Biochemist: The target is a STAS domain-containing protein from Coxiellaceae: MTSNVFKVSGAITFETALALRKRGDRWIEKEKDILVDFQAVDQCNSAGLAVMTAWLRKAKRLNKSIGFIKIPSSLRVIAAVCGMTEILGIE

The starting nanobody, numbered sequentially, is: EVQLVESGGGLVQAGGSLRLSCAASGSIGIIIFRRWYRQAPGKQRELVASINLYGLTRYVDSVKGRFTISRDNAENTLYLQMNSLKPEDTAVYYCWDVRSTSSNYDYWGQGTQVTVSS

Computed backbone of the complex, before any changes:
């Protein structure tokens, strides 16, 4: 079992979220353990939280592990306001 | 700074048991994944067992039914109970943690030697 890092880049907005969600869905279907790296994300809003939540639900349904690393401070703040830091495994 | 320290390795005869421990210091934050890896001489490091934030465990087929990964969240300690040991299990065993941070996200221990004699 090997962790693959799924790198996300650019802006995460409602216009880009569906394509990003589908790409991550394929990674989740293919791998058992997934780390999603947000280092190259330059702009995001609540669409990012929605995509992360969708991926978490899919991973749980498929009995797979997903983790989120290098999350932008703006998205960490949104997650904290929504009470989602523990469920998403972020600080 | 996060430091991981393995212990519990040693020399044991085939069929015996060992329990490895991995103590984490500086346990600030949420640990997403915790894993045991091993590296035999001349071979690449391979995954042995993992446990995630929600307690889901996974094992490589060669140890399934013989090894058990577990954790003590209050002490930030990871365990590997190794039963029915075989000479093929001889390796340096490493623990590995993933944390959600903005900088270095994964940490390795220094390793503990396990030697199984026939």
């Amino acid at each position: 079992m090997t962790s693959n890092v799924f790198k996300v880049s650019g802006a995460i907005t409602f216009e880009t979220a569906l394509a990003l969600r589908k790409r991550g869905d394929r990674w989740i279907e293919k791998e058992k353990d997934i780390l999603v790296d947000f280092q190259a994300v330059d702009q995001c809003n609540s669409a990012g939280l929605a995509v992360m939540t969708a991926w978490l639900r899919k991973a749980k349904r498929l009995n797979k592990s997903i983790g989120f690393i290098k999350i932008p401070s703006s998205l960490r703040v949104i997650a904290a306001v929504c009470g989602m830091t523990e469920i998403l495994g972020i600080e | 700074e996060v430091q991981l320290v393995e212990s519990g390795g040693g020399l044991v005869q085939a069929g015996g048991s060992l329990r490895l421990s991995c103590a984490a210091s500086g346990s600030i934050g949420i640990i997403i994944f915790r894993r045991w890896y091993r590296q035999a001489p001349g071979k690449q490091r391979e995954l042995v067992a993992s446990i995630n934030l929600y307690g889901l465990t996974r094992y490589v087929d060669s140890v399934k039914g013989r090894f058990t990964i577990s954790r003590d969240n209050a002490e930030n300690t990871l365990y590997l109970q190794m039963n029915s040991l075989k000479p093929e299990d001889t390796a340096v065993y490493y623990c590995w943690d993933v944390r959600s941070t903005s900088s270095n996200y994964d940490y390795w221990g220094q390793g503990t030697q396990v030697t199984v004699s026939s």

Structural biologist: All structures and binding effects here are computational predictions, with no experimental measurements behind them.

Biochemist: What does F33V+S50P+S100A do to the nanobody?

Structural biologist: Computed binding goes down sharply. In the starting design, F33 in CDR1 rests against target D33, I34, L35, S65 and I66. Valine probably covers too little of that surface, and proline may distort CDR2. The variant has no reliable docking arrangement, so these are inferences from the old contacts.

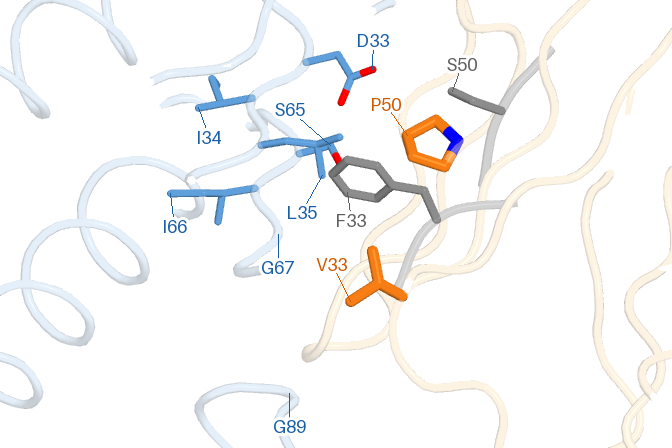
F33V+S50P near target D33, L35 and I66, with old side chains gray, new ones orange and target residues blue. Each close-up shows one of several predicted models, with close polar atoms joined by dashes; the text goes by what most predictions agree on, which may be fewer bonds.

Biochemist: How about I30R+Y54F+S100A?

Structural biologist: The predicted effect is strongly negative, and the binder's placement becomes uncertain. Binder I30 normally lies against target G89, where arginine would introduce length and charge. In CDR2, Y54F removes the hydroxyl from a residue that hydrogen-bonds to the target's I87 backbone.

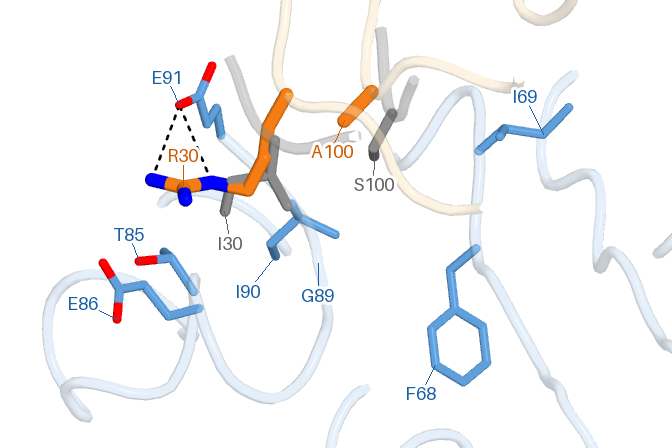
I30R+S100A beside target F68, G89 and E91.

Biochemist: And G29A+F33L+Y54F+S102R?

Structural biologist: It underperforms badly in silico, with no dependable model of the complex. Leucine keeps binder position 33 hydrophobic but gives up the flat ring against target L35 and I66. That may matter, though the accompanying substitutions prevent a clean test.

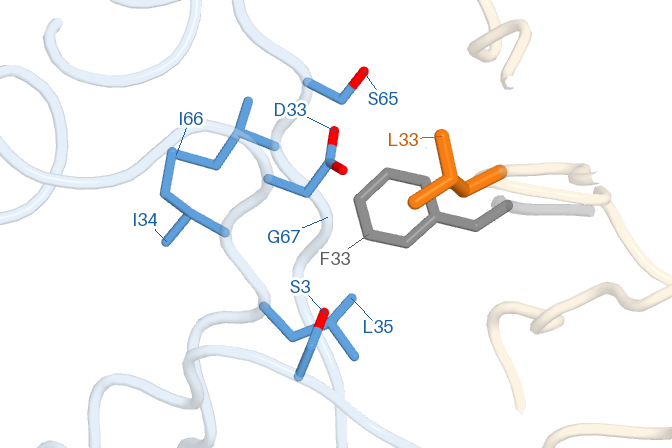
F33L with target D33, L35 and I66.

Biochemist: What happens with L56F+S100R+T101I+Y105N?

Structural biologist: This is expected to reduce affinity greatly. The binder's L56 sits against target N63 and K64, and its Y105, in CDR3, against L35, I69 and K70. Small, polar asparagine seems a poor replacement for that ring, but the new contacts cannot be trusted.

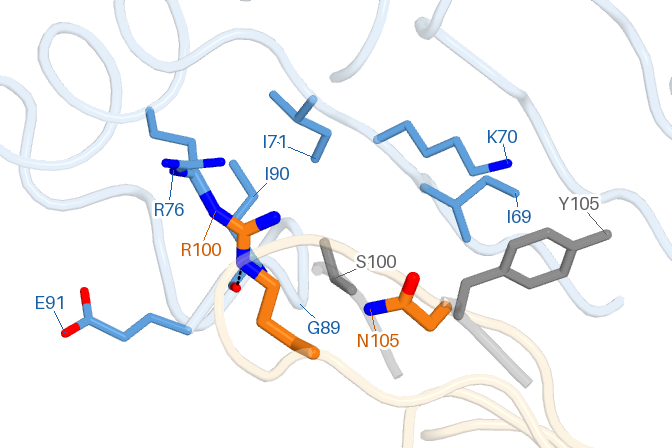
S100R+Y105N near target I69, K70 and R76.

Biochemist: What about R35V+S103A+Y105M?

Structural biologist: Computed binding falls steeply, and no convincing complex emerges. Valine cannot reproduce the salt bridge from binder R35 to target D33, while flexible methionine may cover target L35 and I69 less well than tyrosine.

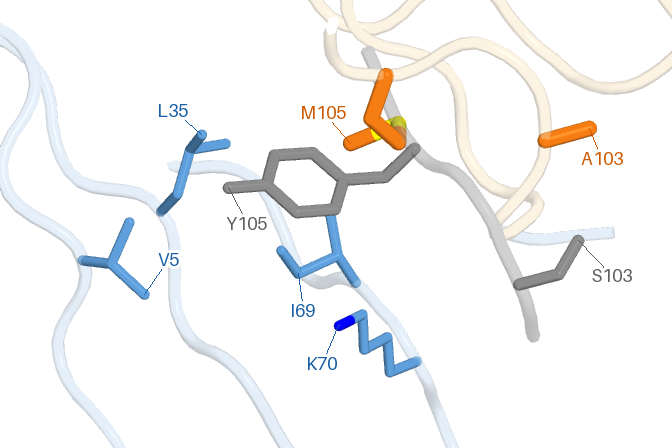
Y105M+S103A, superimposed on the earlier pose, with target L35, I69 and K70.

Biochemist: How does I28V+L53F+Y54L+R58T fare?

Structural biologist: Its predicted effect is heavily negative. Binder R58 forms a salt bridge with target D33 and a hydrogen bond to the N63 backbone, both probably beyond threonine's reach. Y54L also removes a ring lying on target L56 and K60. With the docking unresolved, their shares are unknown.

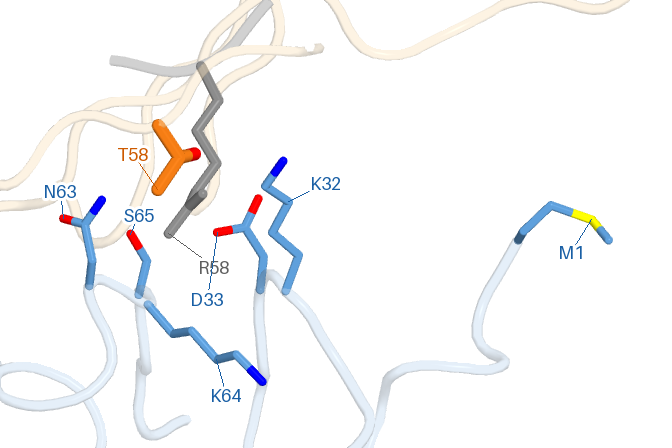
R58T among target K32, D33 and N63.

Biochemist: Take L53E+Y54R+L56I.

Structural biologist: That underperforms in silico, without settling into a credible position. It puts two charges into CDR2, and binder E53 could repel target E86 while R54 could repel target K60.

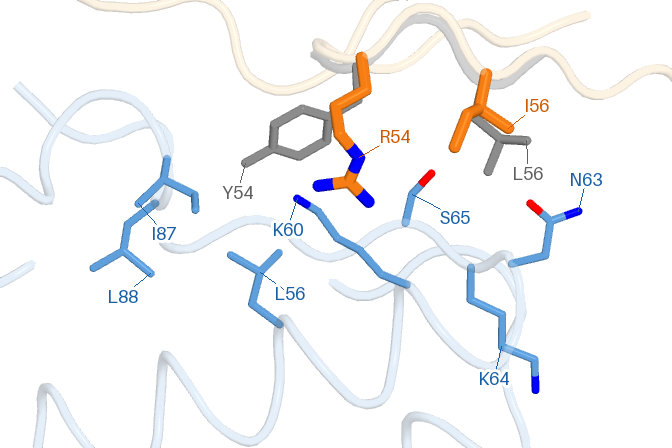
Y54R+L56I, overlaid on the earlier pose, near target L56, K60 and N63.

Biochemist: What does G29L+I30V+R58T+R99T give?

Structural biologist: Computed binding goes down, and the interface is again ill-defined. R58T once more removes the charge that pairs with target D33, and I30V trims the side chain against target G89. Binder G29 and R99 only graze the target, so their contacts explain little.

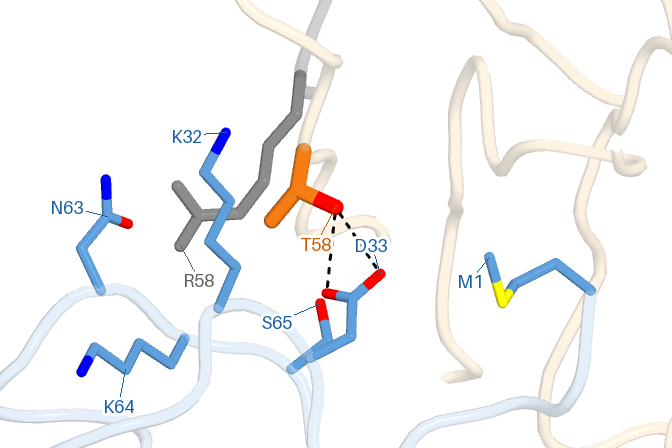
R58T beside target K32, D33 and S65.

Biochemist: And Y54F+L56I+S100A+T101S?

Structural biologist: The predicted effect is negative, although each substitution is conservative. Losing the binder's Y54 hydroxyl near target I87, or changing the branching against target N63 and K64, could contribute, but there is no firm geometry to check. The starting design remains the current lead.

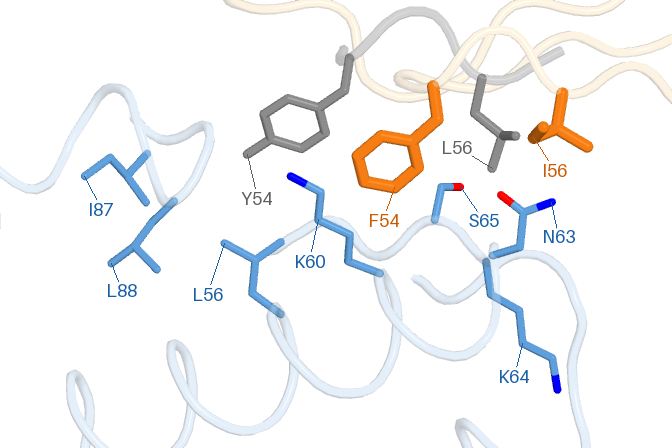
Y54F+L56I with target K60, N63 and I87.

Biochemist: What about N52W alone?

Structural biologist: It is expected to enhance affinity greatly, and becomes the current lead. Asparagine at this CDR2 position contacts only target S65. Tryptophan gives up that hydrogen bond but spreads across target L56, K60, S65 and I66, and hydrogen-bonds to the I66 backbone. Its indole appears to suit a site offering both nonpolar surface and an available backbone partner.

Elsewhere, binder R99 gains a salt bridge with target E91, and the binder's S100 backbone bonds to target R76. Binder F33 and V98 lose contact with target I34 and L35, respectively.

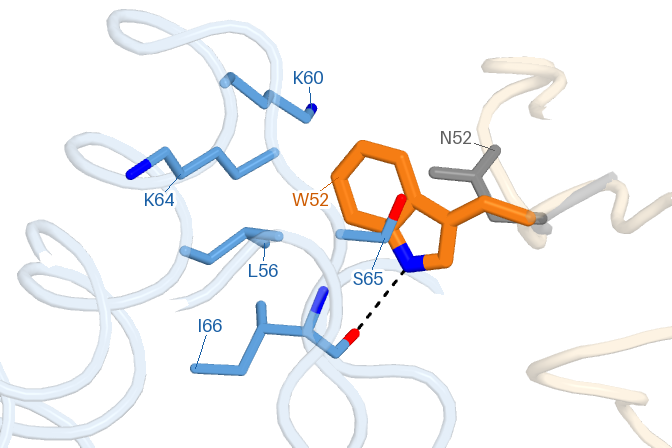
N52W with target L56, K60, S65 and I66.

Biochemist: With W52 in place, what does I30T+F33W+R58E do?

Structural biologist: Computed binding goes up, and all three carry forward. Binder W33 retains phenylalanine's contacts, adds target I34 and G67, and hydrogen-bonds to S65, so a larger ring with a donor plausibly fits better. Binder T30 leaves target E86 but stays on G89 and bonds to the E91 backbone.

R58E is a trade. Arginine pairs with target D33 while sitting near the like-charged K32; glutamate pairs with K32 while sitting near D33, and forgoes arginine's backbone hydrogen bonds. Binder Y105 also gains a hydrogen bond to target D37, while the R99 salt bridge disappears. No single substitution can take the credit.

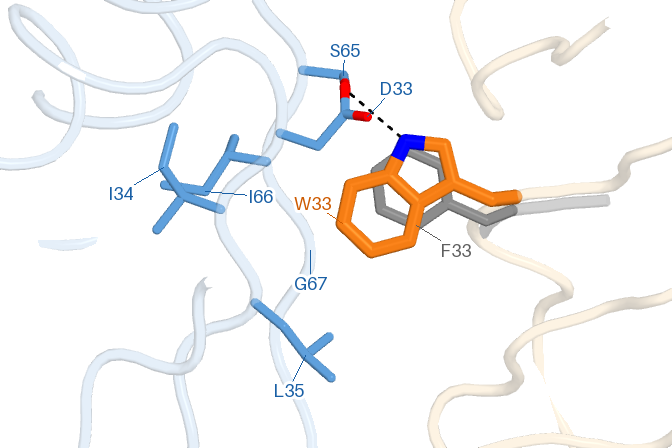
F33W with target I34, L35, S65 and G67.

Biochemist: How does Y54D+R99K+S102R compare?

Structural biologist: It underperforms the current lead by a wide margin in silico and cannot be placed reliably. Binder Y54 covers target L56, K60 and I87 and bonds to the I87 and G89 backbones. Aspartate would put a charge beside nonpolar side chains and backbone carbonyls, which is probably costly. Both CDR3 positions make only glancing contact beforehand.

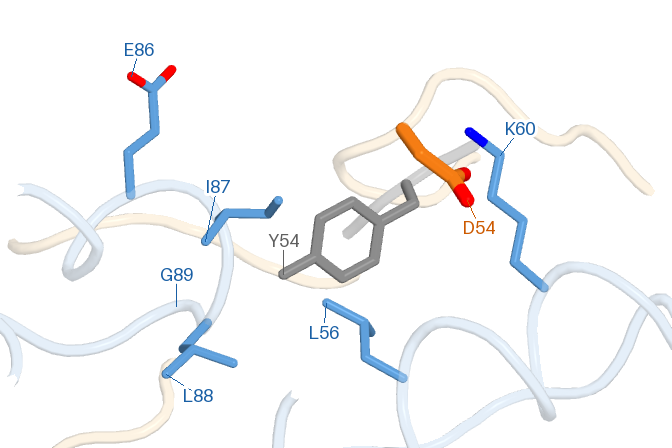
Y54D near target L56, K60, I87 and G89.

Biochemist: What about R34M+L53Y+Y54L+S102G?

Structural biologist: The predicted effect is positive, making this the current lead. Binder L53 only brushes target G89, whereas Y53 lies along I87, L88 and G89 and hydrogen-bonds to all three backbones. Binder L54 gives up tyrosine's bonds and just skims target L56, K60 and I87. The job of holding this stretch seems to pass from position 54 to 53, which may be why Y54L is tolerated here, unlike in its earlier combination with L53F.

Binder M34 has no persistent target contact and G102 hardly any, so their contributions are unclear. Nearby, the binder's S103 backbone gains a hydrogen bond to target K70.

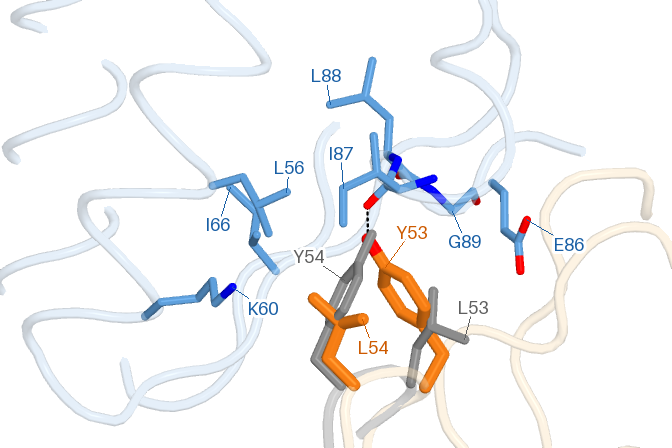
L53Y+Y54L alongside target I87, L88 and G89.

Biochemist: What comes of T30R+W52D+E58R+S100N?

Structural biologist: It is expected to reduce affinity substantially, despite new polar contacts. Binder R30 forms a salt bridge with target E91, R58 switches back from target K32 to D33, and N100 bonds to R76 and the F68 and G89 backbones. But binder D52 touches only target S65, abandoning L56, K60 and I66. Given what N52W achieves alone, losing the indole is the likeliest cause. Binder W33 and Y105 also lose some packing.

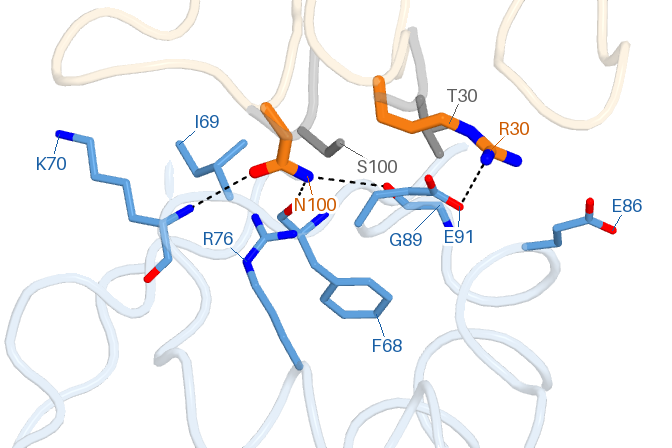
T30R+S100N near target F68, R76, G89 and E91.

Biochemist: And I32K+L54D+E58D?

Structural biologist: Computed binding drops markedly, leaving no trustworthy arrangement. Lysine would bring a charge to where binder I32 meets target G67, and D54 would add one near target L56 and I87. The shorter D58 might also struggle to reach target K32.

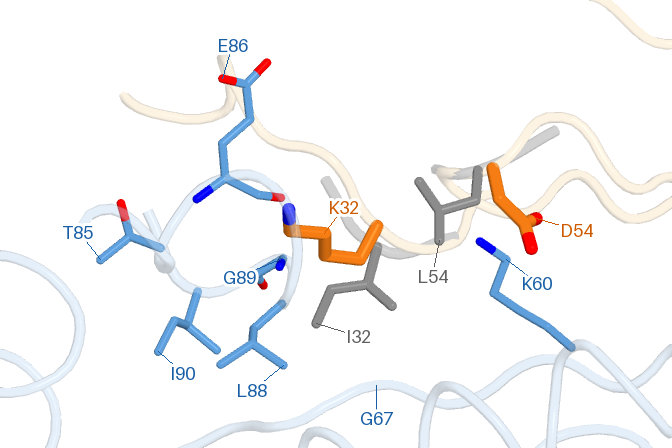
I32K+L54D, mapped onto the earlier pose, near target K60, G67 and L88.

Biochemist: What does L54F do by itself?

Structural biologist: The predicted effect is strongly negative. Leucine's light contact with target L56, K60 and I87 gives way to a phenylalanine with no lasting contact, and the binder shifts. Its Y53 loses packing on target I87 and the bonds to the I87 and L88 backbones. Since earlier leads accommodate tyrosine at 54, the trouble may be fitting a ring there alongside Y53.

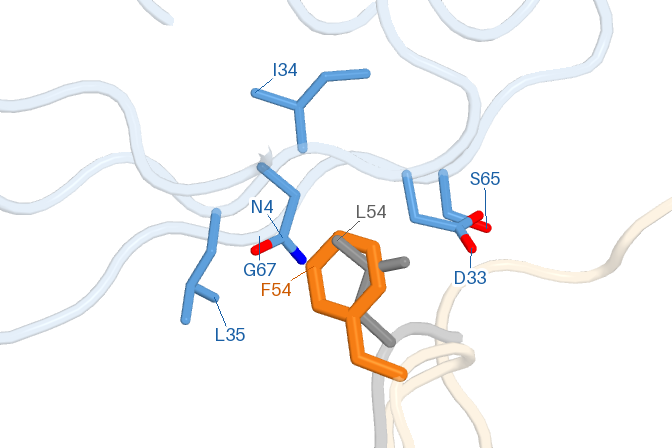
L54F, with the old binder superimposed on the new pose, and target D33, L35 and S65.

Biochemist: Which design comes out best overall?

Structural biologist: The one carrying I30T+F33W+R34M+N52W+L53Y+Y54L+R58E+S102G, which far outperforms the start in silico and has a confidently modelled interface.

Its sequence is: EVQLVESGGGLVQAGGSLRLSCAASGSIGTIIWMRWYRQAPGKQRELVASIWYLGLTEYVDSVKGRFTISRDNAENTLYLQMNSLKPEDTAVYYCWDVRSTGSNYDYWGQGTQVTVSS

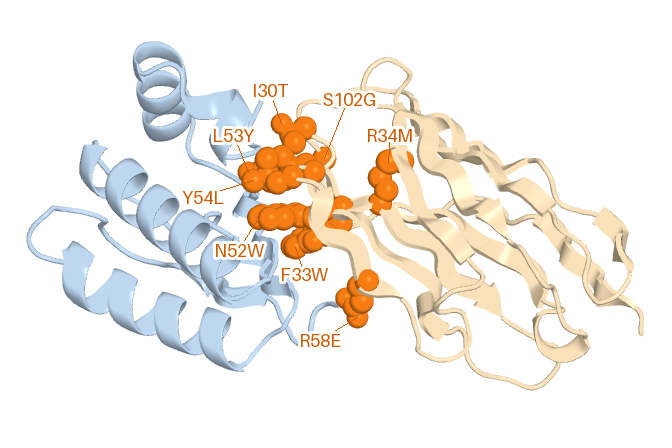
The whole final complex, with the target pale blue, the binder pale orange and side chains differing from the start as orange spheres.

Biochemist: So what does this target want from a binder?

Structural biologist: The predictions favor large aromatic side chains that both pack and hydrogen-bond. The firmest evidence is for binder W52, spanning target L56, K60, S65 and I66. Supported only in combination are W33, across target D33 to L35 and S65 to G67, and Y53, along the I87 to G89 backbone. Binder Y105, present throughout, covers target V5, D37, I69 and K70.

Around those rings, the preferred binder has R35 pairing with target D33, E58 pairing with K32, and small polar T30 and S100 bonding to E91. Its aliphatic I32, L56 and V98 meet target G67, N63 and K64, and L35, respectively.

The predictions disfavor phenylalanine at binder position 54 beside Y53. Less certainly, because those substitutions come in groups, they argue against charge at 32 or 54, smaller side chains at 33, 52 or 105, and giving up aromatic packing for extra polar contacts.